Shaping a minibinder against a PPPDE domain

The starting design is an 88-residue helical minibinder, and its target is a PPPDE domain-containing protein from leotiomyceta. All structures and binding effects described here come from computer prediction, not from experiment.

Target: MSRYSFSIITYDRGERWDAPTKKKPYHWAFFLQTSTTSNVGHAFQLRGMPGAFYYSGEEAVDVSKSGSKNGQLEVGSVPVEKYERFKQLLRAVPIDNVESSRWNCQNWSLAALDWLRAEGFIAEEYPNNVIQYWLREDQ

Starting design: NNYEISEEELKKTFQRALKIMQRKVKELIEENREDHDSSDSSKRKRARRRELIQEWKEFRRRPEQNEDPDLVEAYEELFEIYDEVEEA

Predicted structure:
Amino acid sequence: MSRYSFSIITYDRGERWDAPTKKKPYHWAFFLQTSTTSNVGHAFQLRGMPGAFYYSGEEAVDVSKSGSKNGQLEVGSVPVEKYERFKQLLRAVPIDNVESSRWNCQNWSLAALDWLRAEGFIAEEYPNNVIQYWLREDQ
Amino acid sequence: NNYEISEEELKKTFQRALKIMQRKVKELIEENREDHDSSDSSKRKRARRRELIQEWKEFRRRPEQNEDPDLVEAYEELFEIYDEVEEA
């Protein structure tokens, strides 16, 4: 294995309280698959709540065992020798903890994708608007 | 399993979350005391109560992944506050 497959996993958070025909924004997590035969790997995501977000770093996961997983979109890959660079970039992504900004984990993910794209980790056919379209809640 | 956020930063983040939730609970209690006969006011209060309860449930799920007993105790305090709000 010379490259880790890079995907975005979406998680269903239920319906909006103020718009019952609409879902809450999905939670997004990045996933690097480290097994060639299973859905085992490392997750990278923003955790917390508006006003108190944090990035906890590398998390070992098996994405096949999540009850709230909605979908997965493979959007690139990371060379094994650049894995530490990948983690360094994610640690540097700014976190907005102004509660009223409506900023959330998707905004963090989109900002992170810009940095990852500059490093060549994201396939050219996946600009942010394409990713947002594929992962939208109204499907 | 790398734990990239420092214990001190995680505690500060958790304390910030507690203050936010305590403020929201206080606001909900004050709204109940100032209740009106308006149907729209009552619907808005119920929707905000459900939203707060959901935020609490999502936040509460995180202590099971945390080894810090102070954070676990703080979650339980918030749970007691939510129970008081539900009873009001």
């Amino acid at each position: 294995m010379s490259r880790y497959s890079f995907s975005i996993i979406t998680y269903d958070r239920g319906e909006r309280w103020d718009a019952p025909t609409k879902k809450k924004p999905y939670h997004w997590a990045f996933f690097l698959q480290t097994s060639t035969t299973s859905n085992v790997g490392h997750a990278f995501q923003l955790r917390g709540m508006p006003g108190a977000f944090y990035y906890s770093g590398e998390e070992a996961v098996d994405v096949s065992k999540s009850g709230s997983k909605n979908g997965q979109l493979e959007v690139g890959s990371v060379p094994v020798e650049k894995y530490e660079r990948f983690k360094q970039l994610l640690r540097a992504v700014p976190i907005d903890n102004v509660e009223s900004s409506r900023w959330n984990c998707q905004n963090w993910s989109l900002a992170a994708l810009d940095w990852l794209r500059a490093e060549g980790f994201i396939a050219e056919e996946y600009p942010n608007n394409v990713i947002q379209y594929w992962l939208r809640e109204d499907q | 399993n790398n734990y990239e956020i420092s214990e001190e930063e995680l505690k500060k983040t958790f304390q910030r979350a507690l203050k936010i939730m305590q403020r929201k609970v206080k606001e909900l209690i004050e709204e109940n005391r100032e209740d009106h006969d308006s149907s729209d006011s009552s619907k808005r209060k119920r929707a905000r109560r459900r939203e707060l309860i959901q935020e609490w449930k999502e936040f509460r799920r995180r202590p099971e992944q945390n080894e810090d007993p102070d954070l676990v105790e703080a979650y339980e305090e918030l749970f007691e506050i939510y129970d008081e709000v539900e009873e009001a």

The binder lays its first helix along a target loop running from Met49 to Tyr54. Around this largely nonpolar contact, binder Glu4 and Glu58 form salt bridges with target Arg91 and Arg13, while binder Arg23 and Lys24 pair with target Glu99. Each round mutates the working design, the best so far, and is compared with it.

The first round puts isoleucine in place of Thr13, and the complex is predicted to be tighter. Both side chains, in the first helix, rest on target Ala52 and Tyr54. Isoleucine keeps the branched shape without the hydroxyl, which probably suits these nonpolar neighbours. The binder shifts, and the mutation enters the working design.

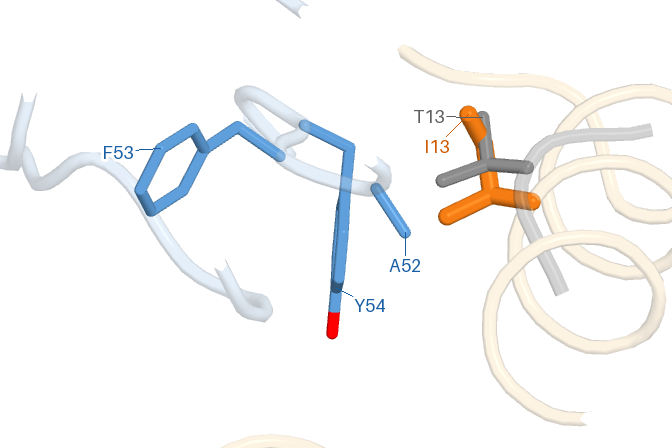
Isoleucine in place of Thr13 by target Ala52, Phe53 and Tyr54, with the old side chain gray, the new one orange and the target blue. Here and below, any dashes link polar atoms that lie close in one sampled model; the description keeps to bonds found in a majority of the models.

Given methionine in place of Glu4, isoleucine in place of Arg23 and tyrosine in place of Phe59, the binder is expected to bind far worse. No reliable placement emerges. Arg23's salt bridge to target Glu99 becomes impossible, and a hydroxyl is added where Phe59 met target Gly48 and Met49, but the causes cannot be separated.

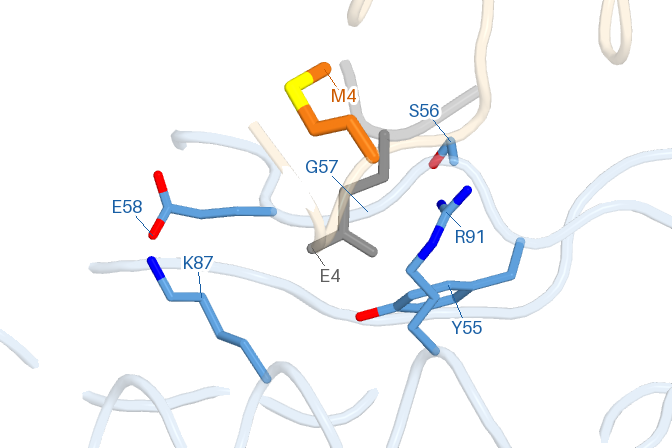
Methionine in place of Glu4, with target Ser56, Gly57 and Arg91.

Phenylalanine in place of Gln54, in the second helix, leaves the predicted interaction about the same. The ring reaches target Lys24, where glutamine had no lasting partner, but the new contact brings no net gain. Gln54 stays.

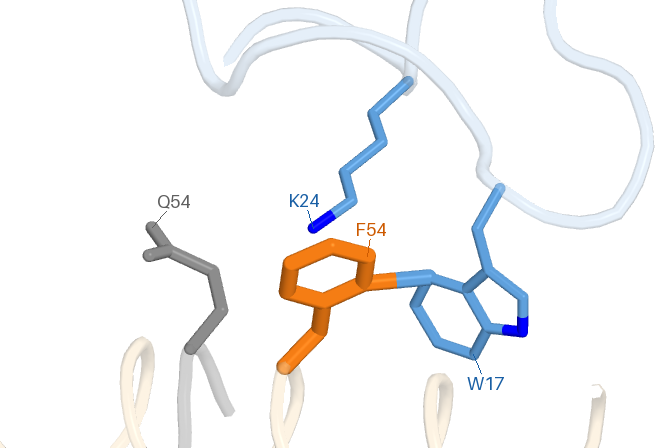
Phenylalanine in place of Gln54, with target Trp17 and Lys24.

With leucine in place of Ile13, glutamine in place of Met21 and isoleucine in place of Glu58, the modelled complex is far looser. Its arrangement becomes uncertain. The mutations reshape the contact with target Ala52 and Tyr54, put a polar group by target Met49 and remove the charge paired with target Arg13. Any could be responsible.

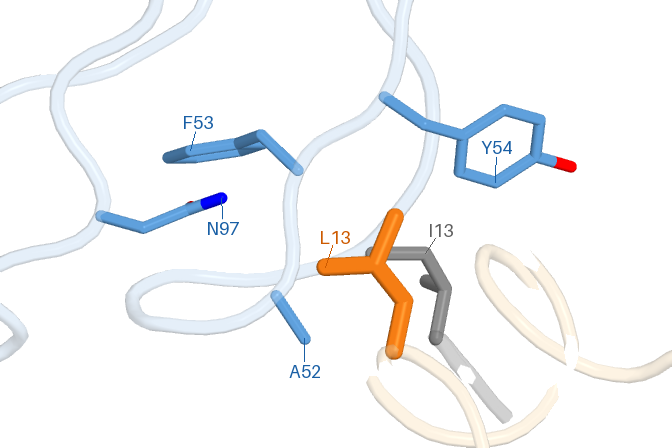
Leucine in place of Ile13, with target Ala52, Phe53 and Tyr54.

If the binder has leucine in place of Ala47, it is predicted to bind much as before. Either residue touches target Trp17 from the second helix, so extra bulk seems to add little. Ala47 remains.

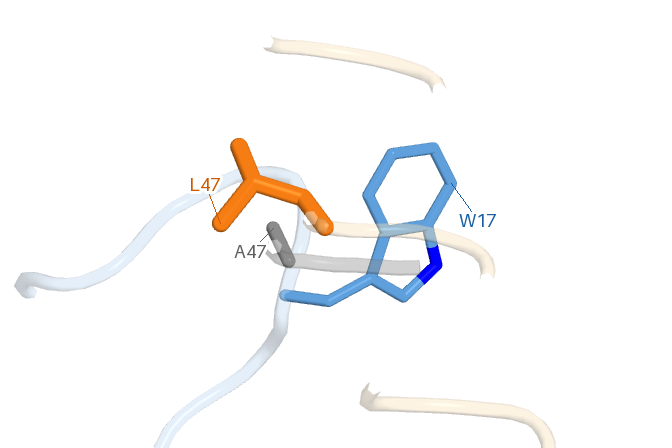
Leucine in place of Ala47, with target Trp17.

Together, proline in place of Asn2, lysine in place of Glu4 and glutamine in place of Glu55 greatly strengthen the predicted interaction. In the N-terminal loop, Glu4 bonded to target Ser56 backbone to backbone, whereas Lys4 hydrogen-bonds to the backbone of both Ser56 and Glu58. Pro2 only grazes target Arg91, and Gln55 gives up a faint contact with target Met49. The binder resettles, bringing its Tyr3 onto target Lys87 and Gln88 and its Lys45 onto target Trp17. Removing negative charge may favor this seating, though no single mutation can take the credit. All three are carried forward.

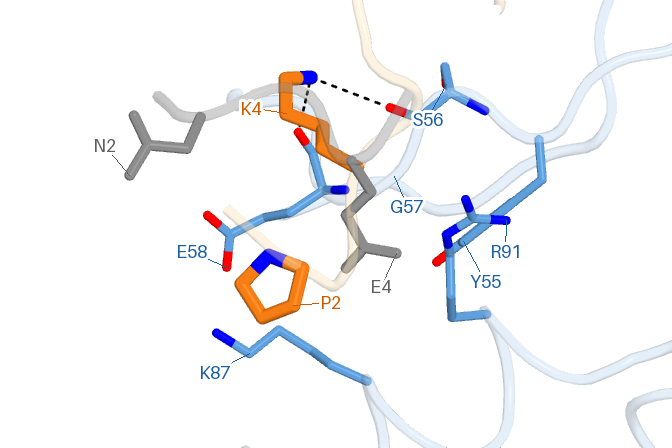
Lysine in place of Glu4 and proline in place of Asn2, with target Ser56, Glu58 and Arg91.

The complex with asparagine in place of Tyr3, aspartate in place of Glu58 and arginine in place of Glu73 is predicted to be about as tight. The smaller Asn3 keeps target Lys87 but loses Gln88. Binder positions 58 and 73 have no steady partner before or after, which may explain their tolerance. Nothing is kept.

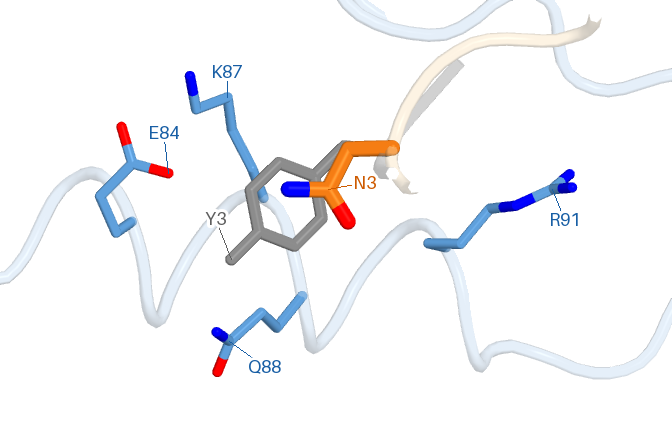
Asparagine in place of Tyr3, with target Lys87 and Gln88.

Given asparagine in place of Tyr3, leucine in place of Met21 and aspartate in place of Glu58, the binder is expected to bind no differently. Asn3 here reaches both target Lys87 and Gln88, and Leu21 merely brushes target Met49, which the methionine had left. The working design stands.

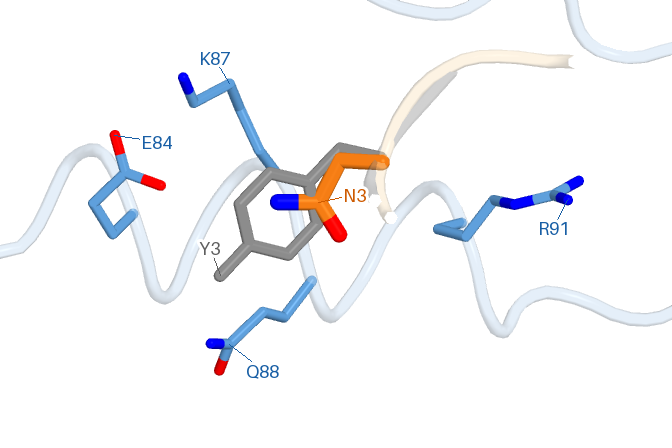
Asparagine in place of Tyr3, with target Glu84, Lys87, Gln88 and Arg91.

Methionine in place of Ala17, leucine in place of Ala47 and tyrosine in place of Arg48 sharply weaken the predicted interaction. Met17 extends from target Met49 to Ala52, Leu47 gains target Glu15, Trp17 and Pro20, and Tyr48 stays on Trp17. Yet the binder moves, losing Lys4's bonds to target Ser56 and Glu58. Added contacts need not mean a better fit.

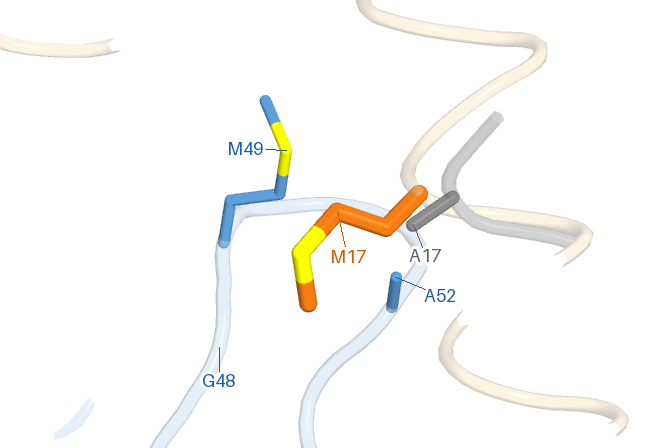
Methionine in place of Ala17, with target Gly48, Met49 and Ala52.

With tyrosine in place of Arg48 alone, the modelled complex is far looser. Both residues touch target Trp17, but the binder is displaced and its Lys45 leaves that ring. A flexible, positive side chain may suit the tryptophan's electron-rich face better than a rigid aromatic one. Arg48 stays.

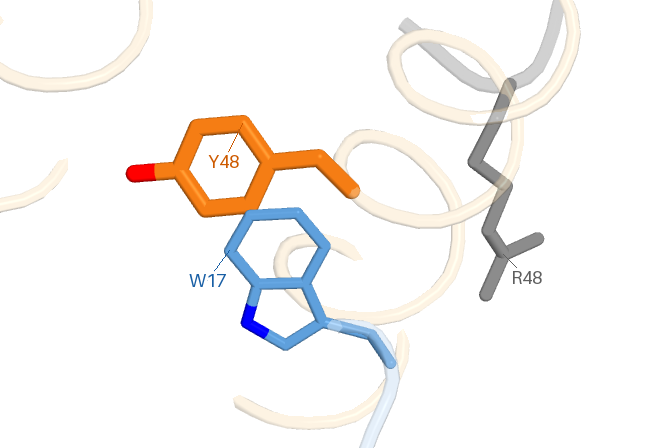
Tyrosine in place of Arg48 by target Trp17, with the old binder overlaid on the new position.

If the binder has only aspartate in place of Glu58, it is predicted to bind about equally well. This position no longer holds its early salt bridge to target Arg13, so shortening it apparently costs nothing. The mutation is dropped.

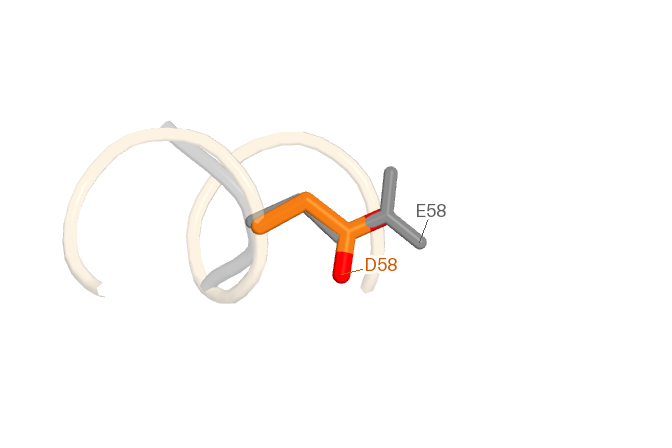
Aspartate in place of Glu58, with no target residue near enough to draw.

Asparagine in place of Tyr3, by itself, leaves the predicted interaction unchanged. It still meets target Lys87 and Gln88, so the ring appears dispensable. So does binder Lys4's bond to target Ser56, which disappears here. Tyr3 is retained.

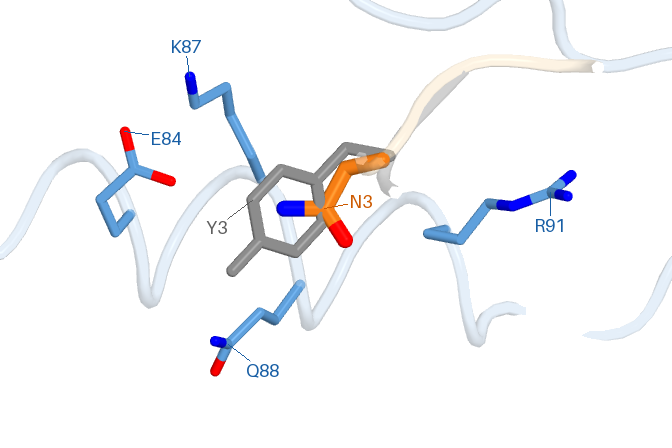
Asparagine in place of Tyr3, near target Lys87, Gln88 and Arg91.

The complex with phenylalanine in place of Val25, arginine in place of Lys45 and glutamate in place of Gln55 is predicted to be far looser. Arg45 misses the lysine's contact with target Trp17, and the binder changes position. Positions 25 and 55 have no steady target partner either way, so the added bulk or restored charge could matter only indirectly. The cause remains open.

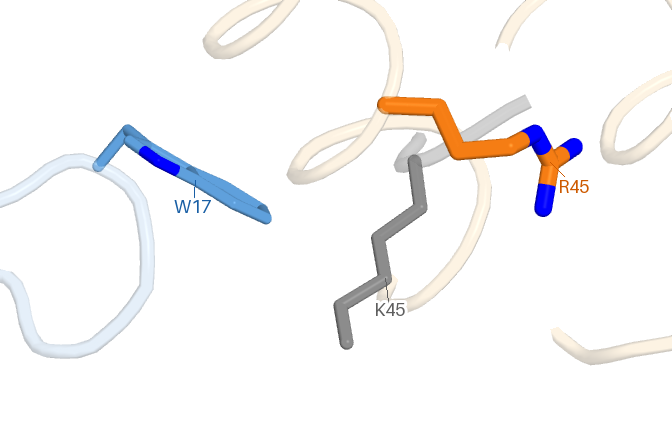
Arginine in place of Lys45, with target Trp17.

Given glutamine in place of Tyr75, asparagine in place of Phe79 and glycine in place of Ala88, the binder is expected to bind far worse. Both rings, in the fourth helix, covered target Gly48 and Met49, and Tyr75 also met Tyr54 and bonded to the backbone of Met49 and Ala52. The smaller polar replacements lose all of this. Since position 88 has no steady contact, the missing rings are the likeliest cause.

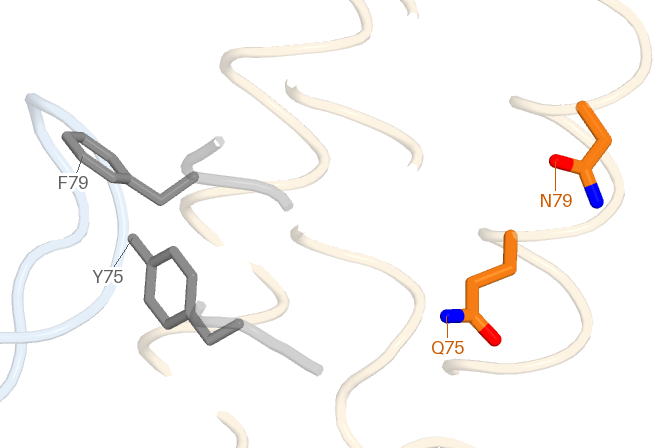
Glutamine in place of Tyr75 and asparagine in place of Phe79, with the old binder overlaid on the new position and no target residue near enough to draw.

Methionine in place of Ala17, alone, greatly weakens the predicted interaction. It touches target Met49 as alanine did, but binder Tyr75 loses its packing against that residue. The longer side chain probably crowds a snug site. Ala17 stays.

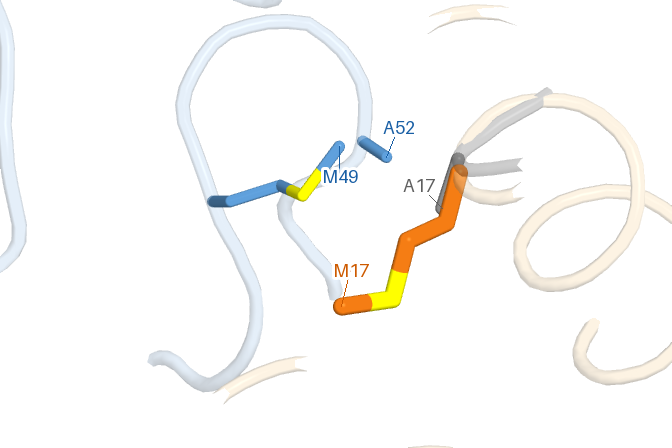
Methionine in place of Ala17, with target Met49 and Ala52.

With leucine in place of Ile5, the modelled complex is about as tight. This loop residue lets go of target Ser56 but keeps Tyr54, which either nonpolar shape seems to serve. Ile5 remains.

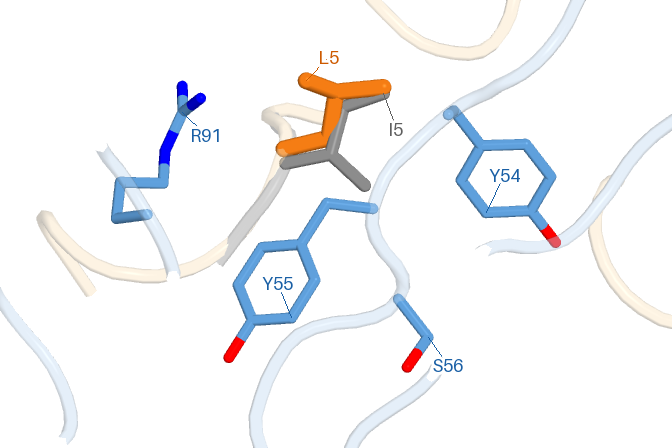
Leucine in place of Ile5, with target Tyr54 and Ser56.

If the binder has aspartate in place of Tyr3, phenylalanine in place of Tyr75 and glutamine in place of Glu87, it is predicted to bind no differently. Asp3 gains salt bridges to target Lys87 and Arg91 but sits near the like-charged Glu84. Phe75 keeps the ring's packing without its hydrogen bonds. Gln87 loses a salt bridge to target Lys24 yet still bonds to the backbone of target Trp17. Gains and losses may cancel, and none is adopted.

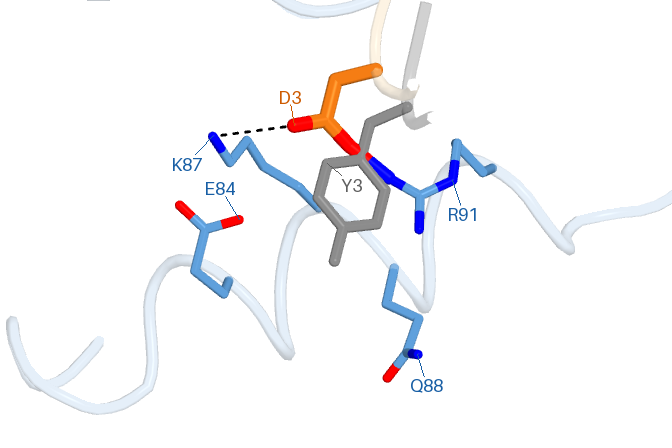
Aspartate in place of Tyr3, with target Glu84, Lys87 and Arg91.

The best design overall carries Pro2, Lys4, Ile13 and Gln55. It is predicted to bind far better than the start, with a confidently modelled interface.

Final design: NPYKISEEELKKIFQRALKIMQRKVKELIEENREDHDSSDSSKRKRARRRELIQQWKEFRRRPEQNEDPDLVEAYEELFEIYDEVEEA

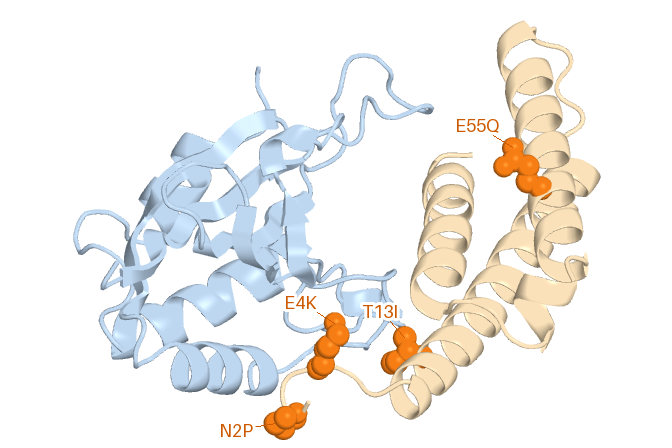
The final complex, with the target pale blue, the binder pale orange and the mutated side chains as orange spheres.

The predictions favor a binder that closely covers the target's Gly48 to Tyr54 loop: isoleucine at 13, a small residue at 17, and aromatic rings at 75 and 79, where the ring of Tyr75 seems more important than its hydroxyl. They favor Arg48, alongside Lys45, against target Trp17, and Pro2, Lys4 and Gln55 as a set. Salt bridges surround this core, from binder Arg23 and Lys24 to target Glu99 and from the acidic fourth helix to target Arg13, Lys24 and Arg47, though their individual worth is untested. Binder positions 3, 5 and 58 tolerate the replacements tried on this final design. What the predictions warn against is methionine at 17, tyrosine at 48, and trading the rings at 75 and 79 for small polar side chains.